The target is a BRCT domain-containing protein from Lactobacillales.

Target sequence: MKNEYVVFTGTLLSMTRQQAKALVYSLGGICQSTVTQKTTLLVSGISTIDLLTNDSCSEKRKEVENLIAKGYLISIINEKEFLNLANLKLNKLVNNSY

Starting nanobody, numbered sequentially along its chain: DVQLVESGGGLVQPGGSLRLSCAASGFTFSTYIMGWFRQAPGKEREFIGAISDGDGLRYYAISERGRFTISRDNSKNTLYLQMNSLRPEDTAVYYCAALRDTGQRRFAAEEVDYWGQGTLVTVSS

The predicted pose of the binder on its target:
């Protein structure tokens, strides 16, 4: 994940937030606690709120959408897509070891 | 000689699907961010989405368009746009665009290095 600036929002089912951050750092990425103009990736986990459609997850998403409207390249992905991305990066490391 | 050649446009009924292709030559495809824009009659050119090399990440405009998927095949120097559930509002000329990846995080029309000539997509019943 070289040159990736990653923001997490919502809950991941497969791992803790700390584990997810460690995975990003191990793959060469940087984790951010807030959305900035440097942000390249928003990983959106599951919201557990059944009666509300907007929470702190919505705020990070709205900030990302505002930056995208200004022409910034930011990807919004779910947990499955995040895991697939990490798997792709790990496979590249494996192939380079041979 | 840089060339971007779009294909796959045409007439399609509402609800239909089209896959656009953009064949690139004359530059190192893997060092460019590739993207799609469209221009409807009487409107300004509109960003649809982009894809950078090798990271597998896709970038889309804010539109509620879970209907479009951008992809690239570096072995064929080709950019794709899969368009599903097409509506009359999607009628436009679709343009391939290339921007050298210098670490800049904006893909705006005025910054594009190379444009294709466009392919017309018409969605009409």
């Amino acid at each position: 994940m070289k040159n990736e600036y990653v923001v997490f929002t919502g809950t991941l089912l497969s791992m803790t937030r700390q584990q997810a951050k460690a995975l990003v750092y191990s793959l060469g990425g940087i984790c951010q606690s807030t959305v900035t103009q440097k942000t390249t990736l928003l990983v959106s986990g599951i919201s557990t709120i059944d009666l509300l459609t907007n929470d702190s997850c919505s705020e990070k998403r709205k900030e990302v959408e505002n930056l995208i409207a200004k022409g910034y390249l930011i990807s919004i992905i779910n947990e499955k897509e995040f895991l697939n991305l990490a798997n792709l990066k790990l496979n590249k490391l494996v192939n380079n070891s041979y | 000689d840089v060339q971007l050649v779009e294909s796959g446009g045409g007439l399609v009924q509402p609800g239909g699907s089209l896959r656009l292709s953009c064949a690139a030559s004359g530059f190192t495809f893997s060092t460019y961010i590739m993207g799609w824009f469209r221009q409807a009659p009487g409107k300004e050119r509109e960003f649809i989405g982009a894809i950078s090399d090798g990271d597998g990440l896709r970038y889309y405009a804010i539109s509620e368009r879970g209907r479009f998927t951008i992809s690239r095949d570096n072995s064929k120097n080709t950019l794709y746009l899969q368009m599903n559930s097409l509506r009359p509002e999607d009628t436009a000329v679709y343009y391939c665009a290339a921007l050298r990846d210098t670490g800049q995080r904006r893909f705006a029309a005025e910054e594009v290095d190379y444009w294709g000539q466009g392919t017309l997509v018409t969605v009409s019943s």

All structures and outcomes here are computed predictions, and none has been confirmed by experiment.

Step 1 makes the substitution p.Gly56Asp in the binder's CDR2, which is predicted to stabilize the complex. Neither glycine nor aspartate holds a steady contact with the target in this comparison, and the neighboring binder Leu57 stops resting against target Leu41, so the contacts do not explain the gain. The variant becomes the template, the best design so far, on which further substitutions are made and against which they are judged.

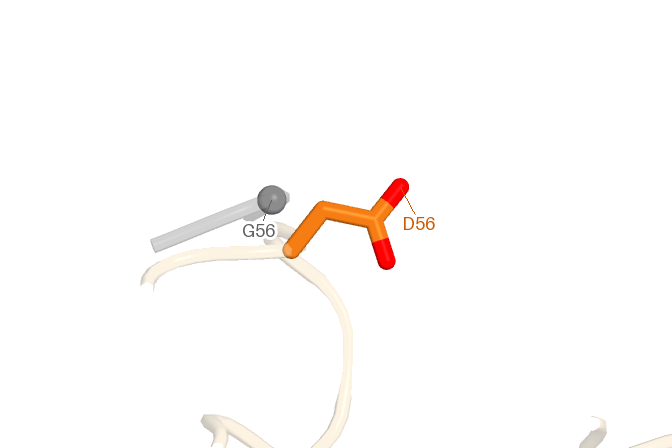
The site of p.Gly56Asp, with no target residue near enough to draw; close-ups show the old side chain in gray, the new one in orange and target residues in blue. Throughout, dashed lines are the polar contacts of just the one model drawn; the text goes by what most predictions agree on, which may be fewer bonds.

In step 2, the CDR2 variant p.Gly54Asp is a stronger predicted binder than the template. Gly54 only grazes target Lys92, whereas Asp54 forms salt bridges with both Lys89 and Lys92. These lysines lie about one helical turn apart, so a single carboxylate can reach both, and this charge pairing probably accounts for the gain. Asp54 is carried forward.

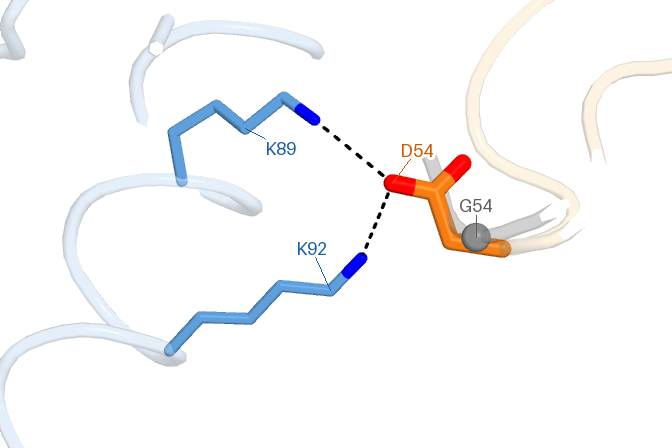
The substitution p.Gly54Asp beside target Lys89 and Lys92.

Step 3 is p.Arg105Lys in CDR3, which according to the model likely has little effect on binding. Arg105 lies against target Thr40, Tyr72 and Leu73, and hydrogen bonds to the Leu73 backbone through both its main chain and its side chain. Lysine keeps just the Thr40 contact and the main-chain bond, which suggests that arginine's additional interactions are dispensable. The template is unchanged.

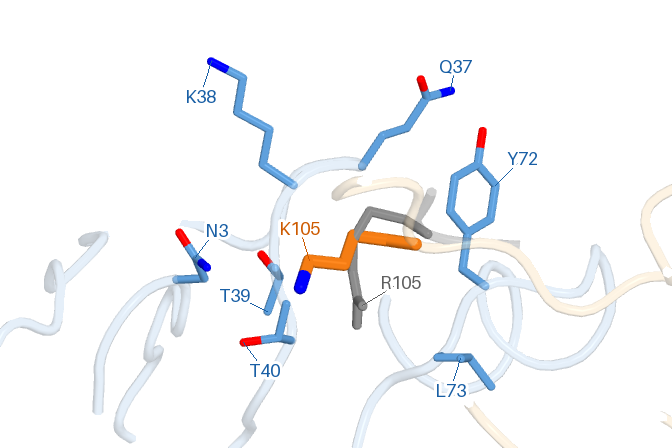
The substitution p.Arg105Lys among target residues including Lys38, Thr40, Tyr72 and Leu73.

Step 4 combines p.Asp101Ser, p.Arg105Lys and p.Ala108Pro in CDR3, and the binder's predicted hold on the target tightens. Positions 101 and 108 have no lasting target contact before or after. Lys105 keeps the main-chain bond to target Leu73 and lies against Lys38 and Thr40, giving up arginine's other contacts with Tyr72 and Leu73. Elsewhere, binder Ile33 leaves target Leu73, and binder Phe107 loses its backbone hydrogen bond with target Gly71.

Since p.Arg105Lys alone is neutral, the gain presumably involves one or both of its companions. Proline may stiffen the loop, for example, but the contacts offer no clear explanation and no single substitution can take the credit. All three enter the template.

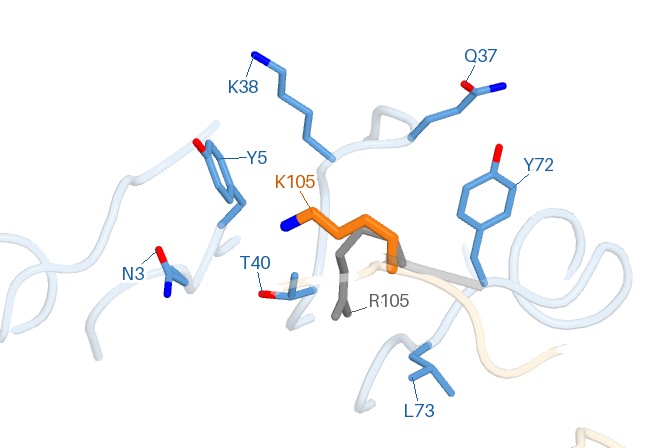
The substitution p.Arg105Lys within the triple variant, near target residues including Lys38, Thr40 and Leu73.

Step 5, p.Ala109Pro, leaves the modelled complex about as stable as before. This CDR3 position engages the target with neither side chain, and a second proline directly after Pro108 appears to add nothing. The template keeps Ala109.

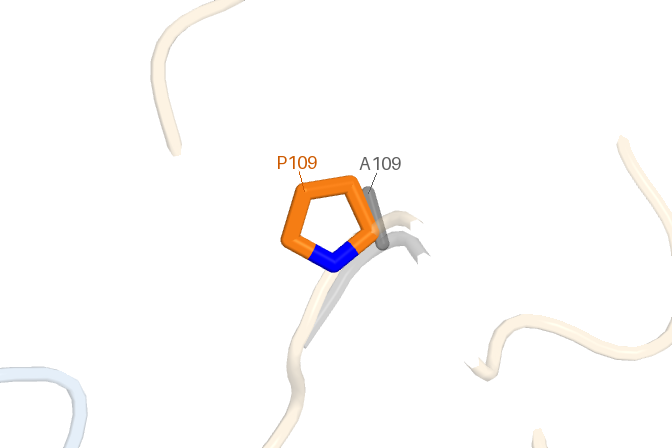
The site of p.Ala109Pro, with no target residue within drawing distance.

In step 6, the CDR3 variant p.Gln104Leu is a weaker predicted binder than the template. Neither residue makes a steady target contact, although the adjacent binder Lys105 loses touch with target Lys38. The cost may be indirect, with a hydrophobic side chain in place of a polar one altering how the loop sits. Gln104 stays.

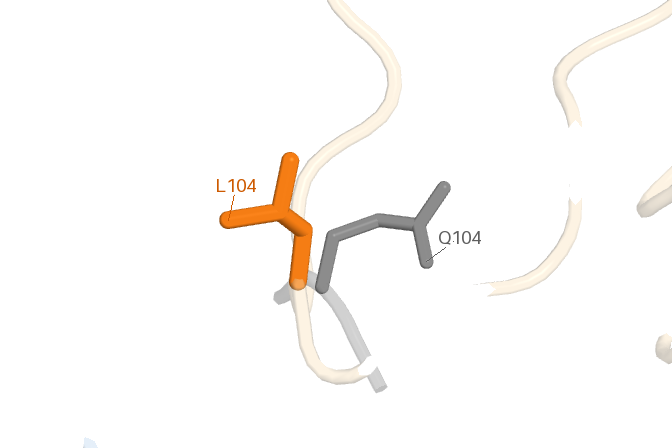
The site of p.Gln104Leu, with no target residue close enough to show.

Step 7 is p.Arg106Phe in CDR3, which the model says likely diminishes binding. Arg106 lies along target Gly71 and Tyr72 and hydrogen bonds to the backbone of Lys70, where a helix gives way to a loop. Phenylalanine preserves the packing, but its ring has no hydrogen bond donor, a plausible reason for the decline. Binder Ile33 regains target Leu73 and binder Phe107 regains its bond to target Gly71, while binder Lys105 loses target Lys38. The template retains Arg106.

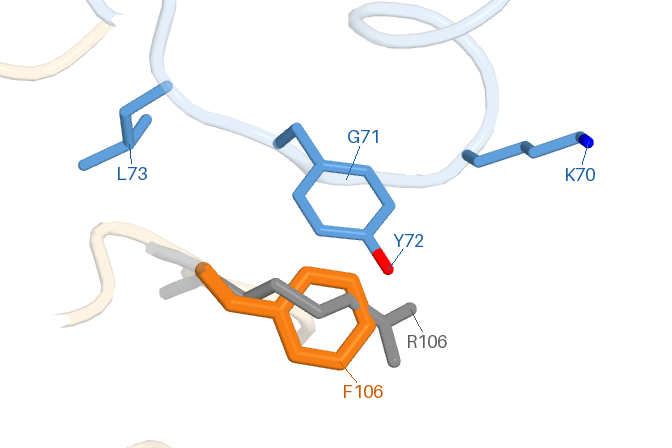
The substitution p.Arg106Phe against target Lys70, Gly71, Tyr72 and Leu73.

Step 8 joins p.Asp54Lys and p.Tyr59Leu in CDR2 with p.Arg106Gln in CDR3, and the predicted hold loosens greatly. The variant cannot be placed reliably on the target, so only the old contacts can guide us. Asp54 pairs with target Lys89 and Lys92, where a lysine would face like charges. Tyr59 covers target Leu73, Ile74 and Ser75, and Arg106 bonds to the backbone of target Lys70. Any of these changes could contribute, and none is kept.

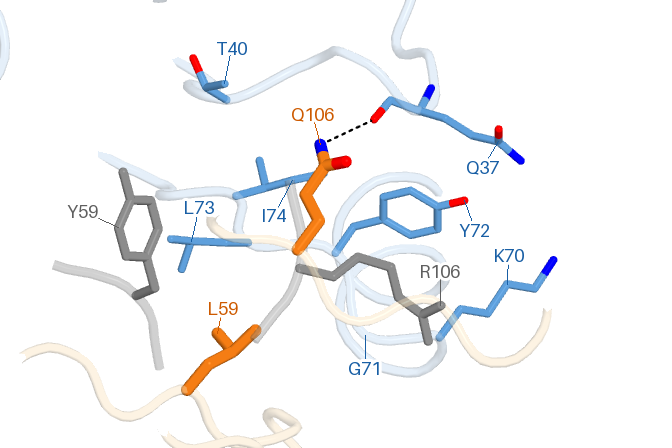
The substitutions p.Arg106Gln and p.Tyr59Leu, with target residues including Thr40 and the stretch from Lys70 to Ile74.

Step 9, p.Asp55Gly in CDR2, is predicted to stabilize the complex. Neither residue has a persistent target contact, and the only other change is that binder Lys105 parts from target Lys38, so the contacts do not account for the result. In the starting design Asp55 sits near target Glu4, a like charge, and removing it might relieve some residual repulsion. Glycine might also let the backbone turn more easily between Asp54 and Asp56. Gly55 joins the template.

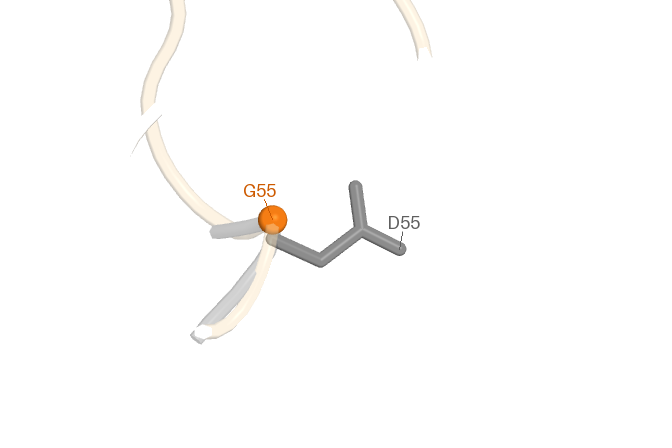
The site of p.Asp55Gly, with no target residue near enough to appear.

In step 10, the CDR2 variant p.Arg58Tyr is expected to bind more weakly than the template. Position 58 hydrogen bonds to target Ser75 through its backbone, and tyrosine preserves that bond, while binder Lys105 regains target Lys38. No contact is lost, so the reason for the decline is unclear. Arg58 remains.

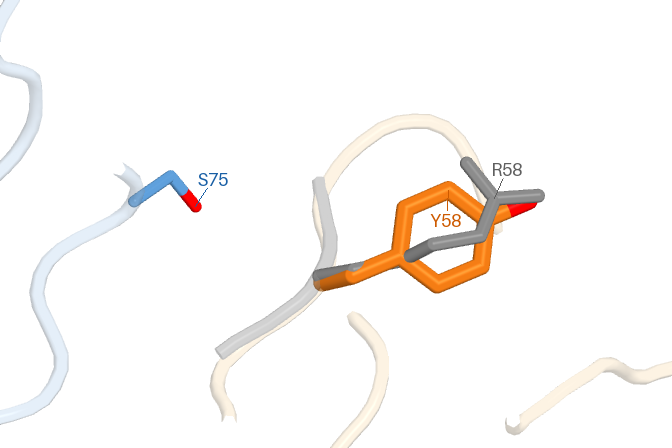
The substitution p.Arg58Tyr next to target Ser75.

Step 11 is p.Arg106Trp, which by the model's account likely diminishes binding by a large margin. Arginine bonds to the backbone of target Lys70 and leans on Tyr72, whereas tryptophan merely brushes Gly71, Tyr72 and Leu73. The bulky, rigid indole seems to reproduce neither the reach of arginine's polar tip nor the packing that phenylalanine manages. The substitution is discarded.

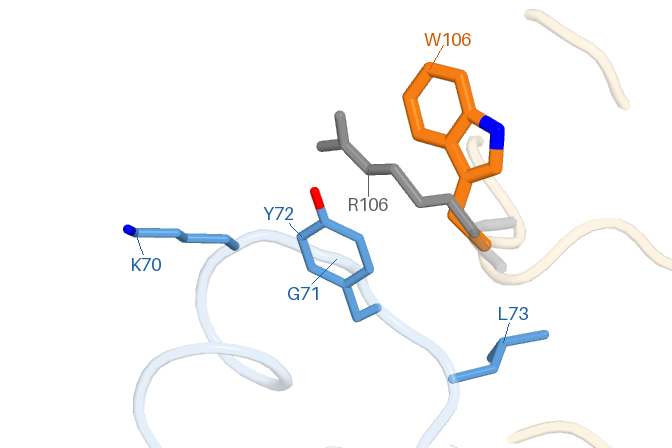
The substitution p.Arg106Trp with target Lys70, Gly71, Tyr72 and Leu73.

With p.Tyr59Phe in step 12, the computed hold on the target is essentially unchanged. Phenylalanine covers target Leu73, Ile74 and Ser75 just as tyrosine does, and binder Lys105 picks up a contact with target Tyr72. The two side chains differ only by a hydroxyl, so that group appears to contribute little. The template keeps Tyr59.

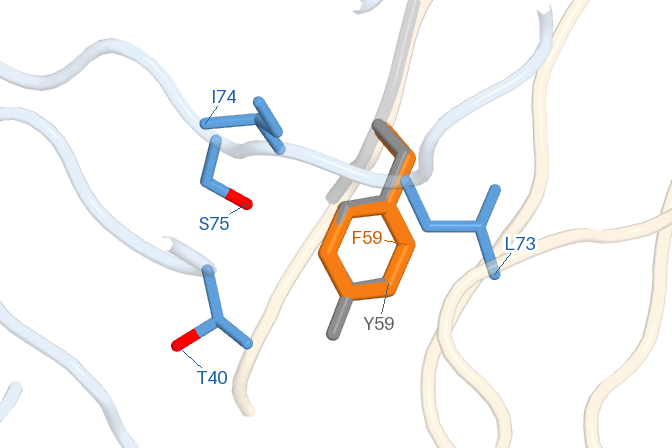
The substitution p.Tyr59Phe beside target Thr40, Leu73, Ile74 and Ser75.

Step 13, p.Arg58Gln, leaves the predicted stability of the complex about the same. The backbone hydrogen bond to target Ser75 again survives. Taken with step 10, this suggests that position 58 needs no positive charge but accommodates a flexible polar side chain better than an aromatic ring. Glutamine is not carried forward.

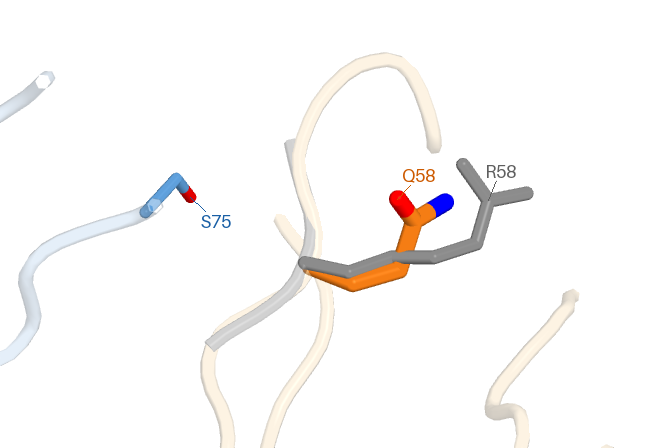
The substitution p.Arg58Gln next to target Ser75.

In step 14, the p.Tyr59Ile variant is a far weaker predicted binder than the template. Isoleucine still meets target Leu73 and Ile74 but no longer reaches Ser75. The binder's framework residue Phe47 also loses target Leu73, and binder Leu57 loses target Glu4, although binder Phe107 recovers its backbone bond with target Gly71. A short, beta-branched side chain probably cannot stand in for a flat ring here, even though it is hydrophobic. Tyr59 stays.

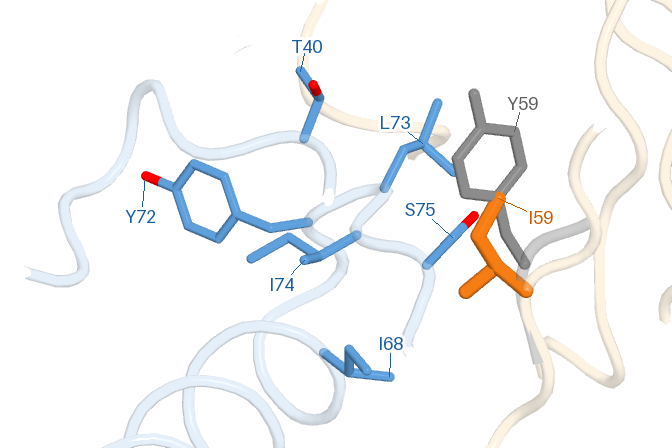
The substitution p.Tyr59Ile among target residues including Leu73, Ile74 and Ser75.

Step 15 is p.Tyr59Gly, and the model indicates that it likely diminishes binding severely. Glycine removes the whole side chain that covers target Leu73, Ile74 and Ser75, and no trustworthy arrangement of the complex emerges. With phenylalanine tolerated and both isoleucine and glycine very costly, the aromatic ring looks like an anchor of the interface. The template is unchanged.

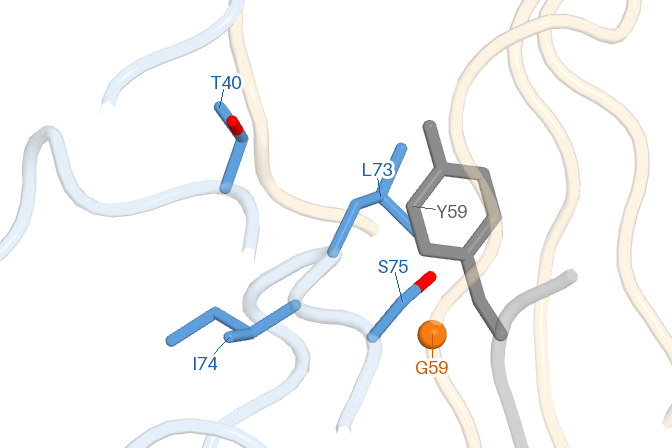
The substitution p.Tyr59Gly with target Thr40, Leu73, Ile74 and Ser75.

Step 16 combines p.Tyr59Leu, p.Lys105Trp and p.Arg106Tyr, and the modelled hold loosens sharply. In the template, all three positions grip one stretch of the target: Tyr59 covers Leu73 to Ser75, Lys105 pairs with the Leu73 backbone while also touching Thr40, and Arg106 engages Lys70 and Tyr72. The variant's placement is too uncertain for new contacts to be read. The result agrees with earlier losses at positions 59 and 106, but says nothing separate about Trp105. None of the three is kept.

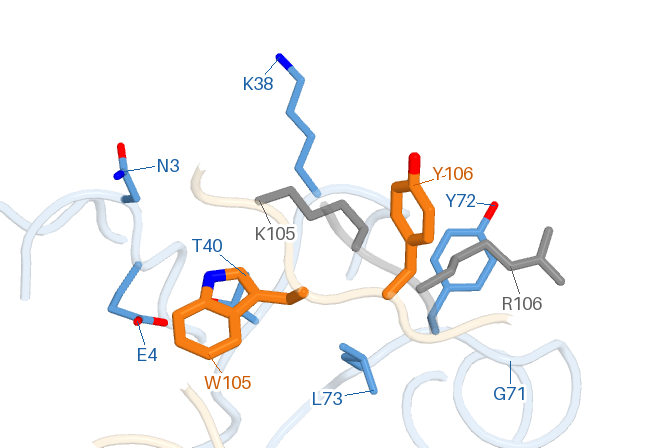
The substitutions p.Lys105Trp and p.Arg106Tyr, laid onto the template's pose, near target residues including Thr40, Gly71, Tyr72 and Leu73.

Step 17, p.Ile33Leu in CDR1, is predicted to leave the complex much as it is. Ile33 has no steady target contact in this template, and leucine only skims target Leu73. Exchanging similar hydrophobic side chains at the rim of the interface seems to matter little, and Ile33 stays.

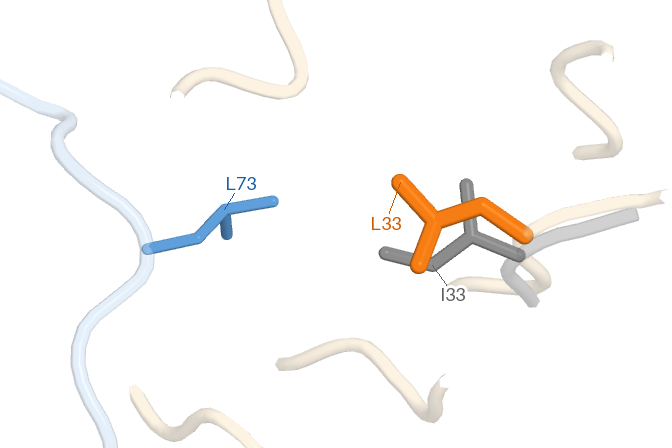
The substitution p.Ile33Leu near target Leu73.

In step 18, the variant carrying p.Asp56Leu in CDR2 with p.Leu99Lys and p.Arg100Lys in CDR3 is a weaker predicted binder than the template. Asp56, which has no steady partner when first introduced, by now rests against target Leu88 and Lys89 and forms salt bridges with Lys89 and Lys92. Leucine keeps that packing and adds target Leu85, but cannot pair with the charges. Binder Leu57 also loses target Glu4.

Positions 99 and 100 make no lasting target contact in either form. The lost salt bridges are thus the most visible explanation, although an effect on the shape of CDR3 cannot be excluded. The template takes none of these substitutions.

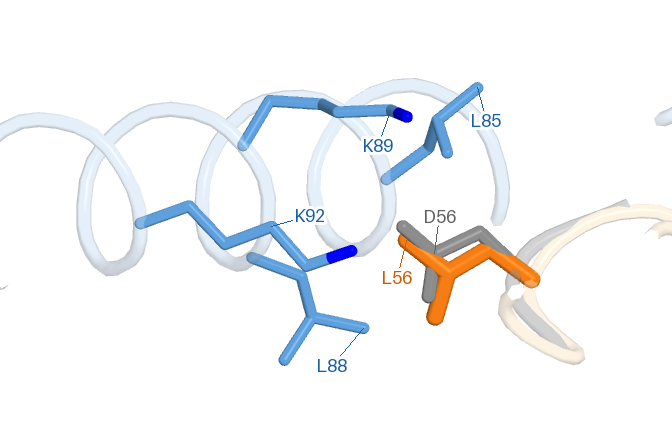
The substitution p.Asp56Leu facing target Leu85, Leu88, Lys89 and Lys92.

Step 19 is p.Leu57Lys in CDR2, which the model suggests likely diminishes binding. Like leucine, lysine lies against target Glu4 and Leu85, and it adds a salt bridge to Glu4 and a hydrogen bond to the backbone of target Thr40. However, binder Phe47 loses target Leu73 and binder Lys105 loses target Thr40. The new polar bonds may fail to repay that lost packing and the cost of taking a charge partly out of water. Leu57 is retained.

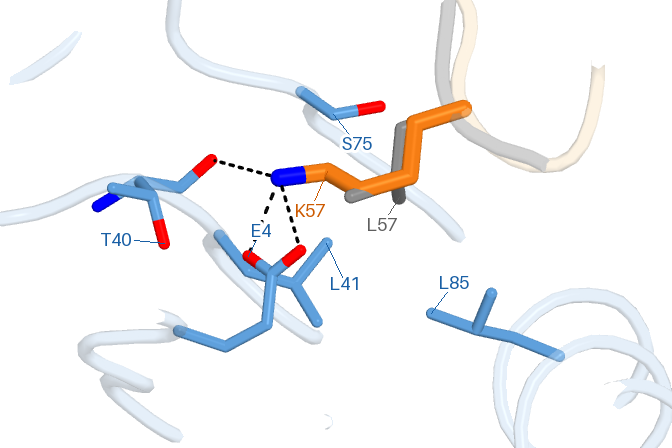
The substitution p.Leu57Lys among target Glu4, Thr40, Leu41, Ser75 and Leu85.

The best design overall is the template established in step 9, carrying p.Gly54Asp, p.Asp55Gly, p.Gly56Asp, p.Asp101Ser, p.Arg105Lys and p.Ala108Pro. It is predicted to bind far better than the starting nanobody, and its interface is modelled with confidence.

Final sequence: DVQLVESGGGLVQPGGSLRLSCAASGFTFSTYIMGWFRQAPGKEREFIGAISDDGDLRYYAISERGRFTISRDNSKNTLYLQMNSLRPEDTAVYYCAALRSTGQKRFPAEEVDYWGQGTLVTVSS

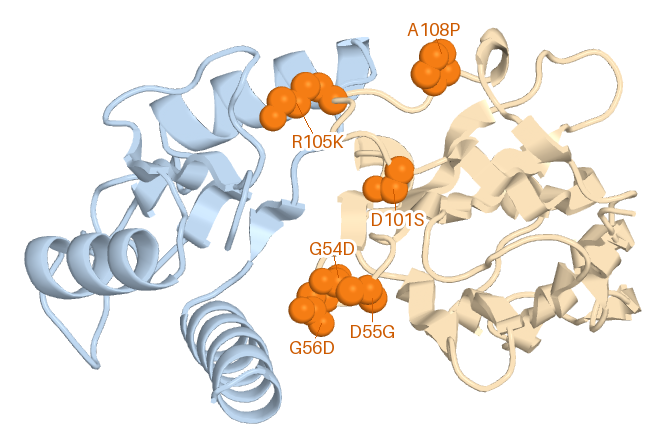
The whole final complex, with the target in pale blue, the binder in pale orange and the side chains that differ from the start as orange spheres.

Against this target, the predictions favor a binder that grips the stretch from Lys70 to Ser75 while presenting negative charge to the helix bearing Lys89 and Lys92. In the binder, aspartates at 54 and 56 supply that charge, with glycine preferred to a third aspartate between them. The grip calls for an aromatic ring at 59, either tyrosine or phenylalanine, and an arginine at 106 that reaches the backbone of target Lys70. Binder positions 58 and 105 hydrogen bond through their main chains and allow some latitude: arginine or glutamine at 58, and lysine or arginine at 105.

Hydrophobic binder residues complete the modelled interface, with Phe47 and Phe107 on target Leu73, Leu57 on target Glu4 and Leu85, and Ile62 on target Glu65 and Ile68. In CDR3, Ser101, Lys105 and Pro108 are favored as a set. The predictions disfavor losing the ring at 59 and placing tryptophan at 106 most strongly, and they also count against phenylalanine at 106, tyrosine at 58, lysine at 57 and leucine at 104. Replacing the aspartate at 54 or 56 also looks best avoided, though that evidence comes partly from combined substitutions.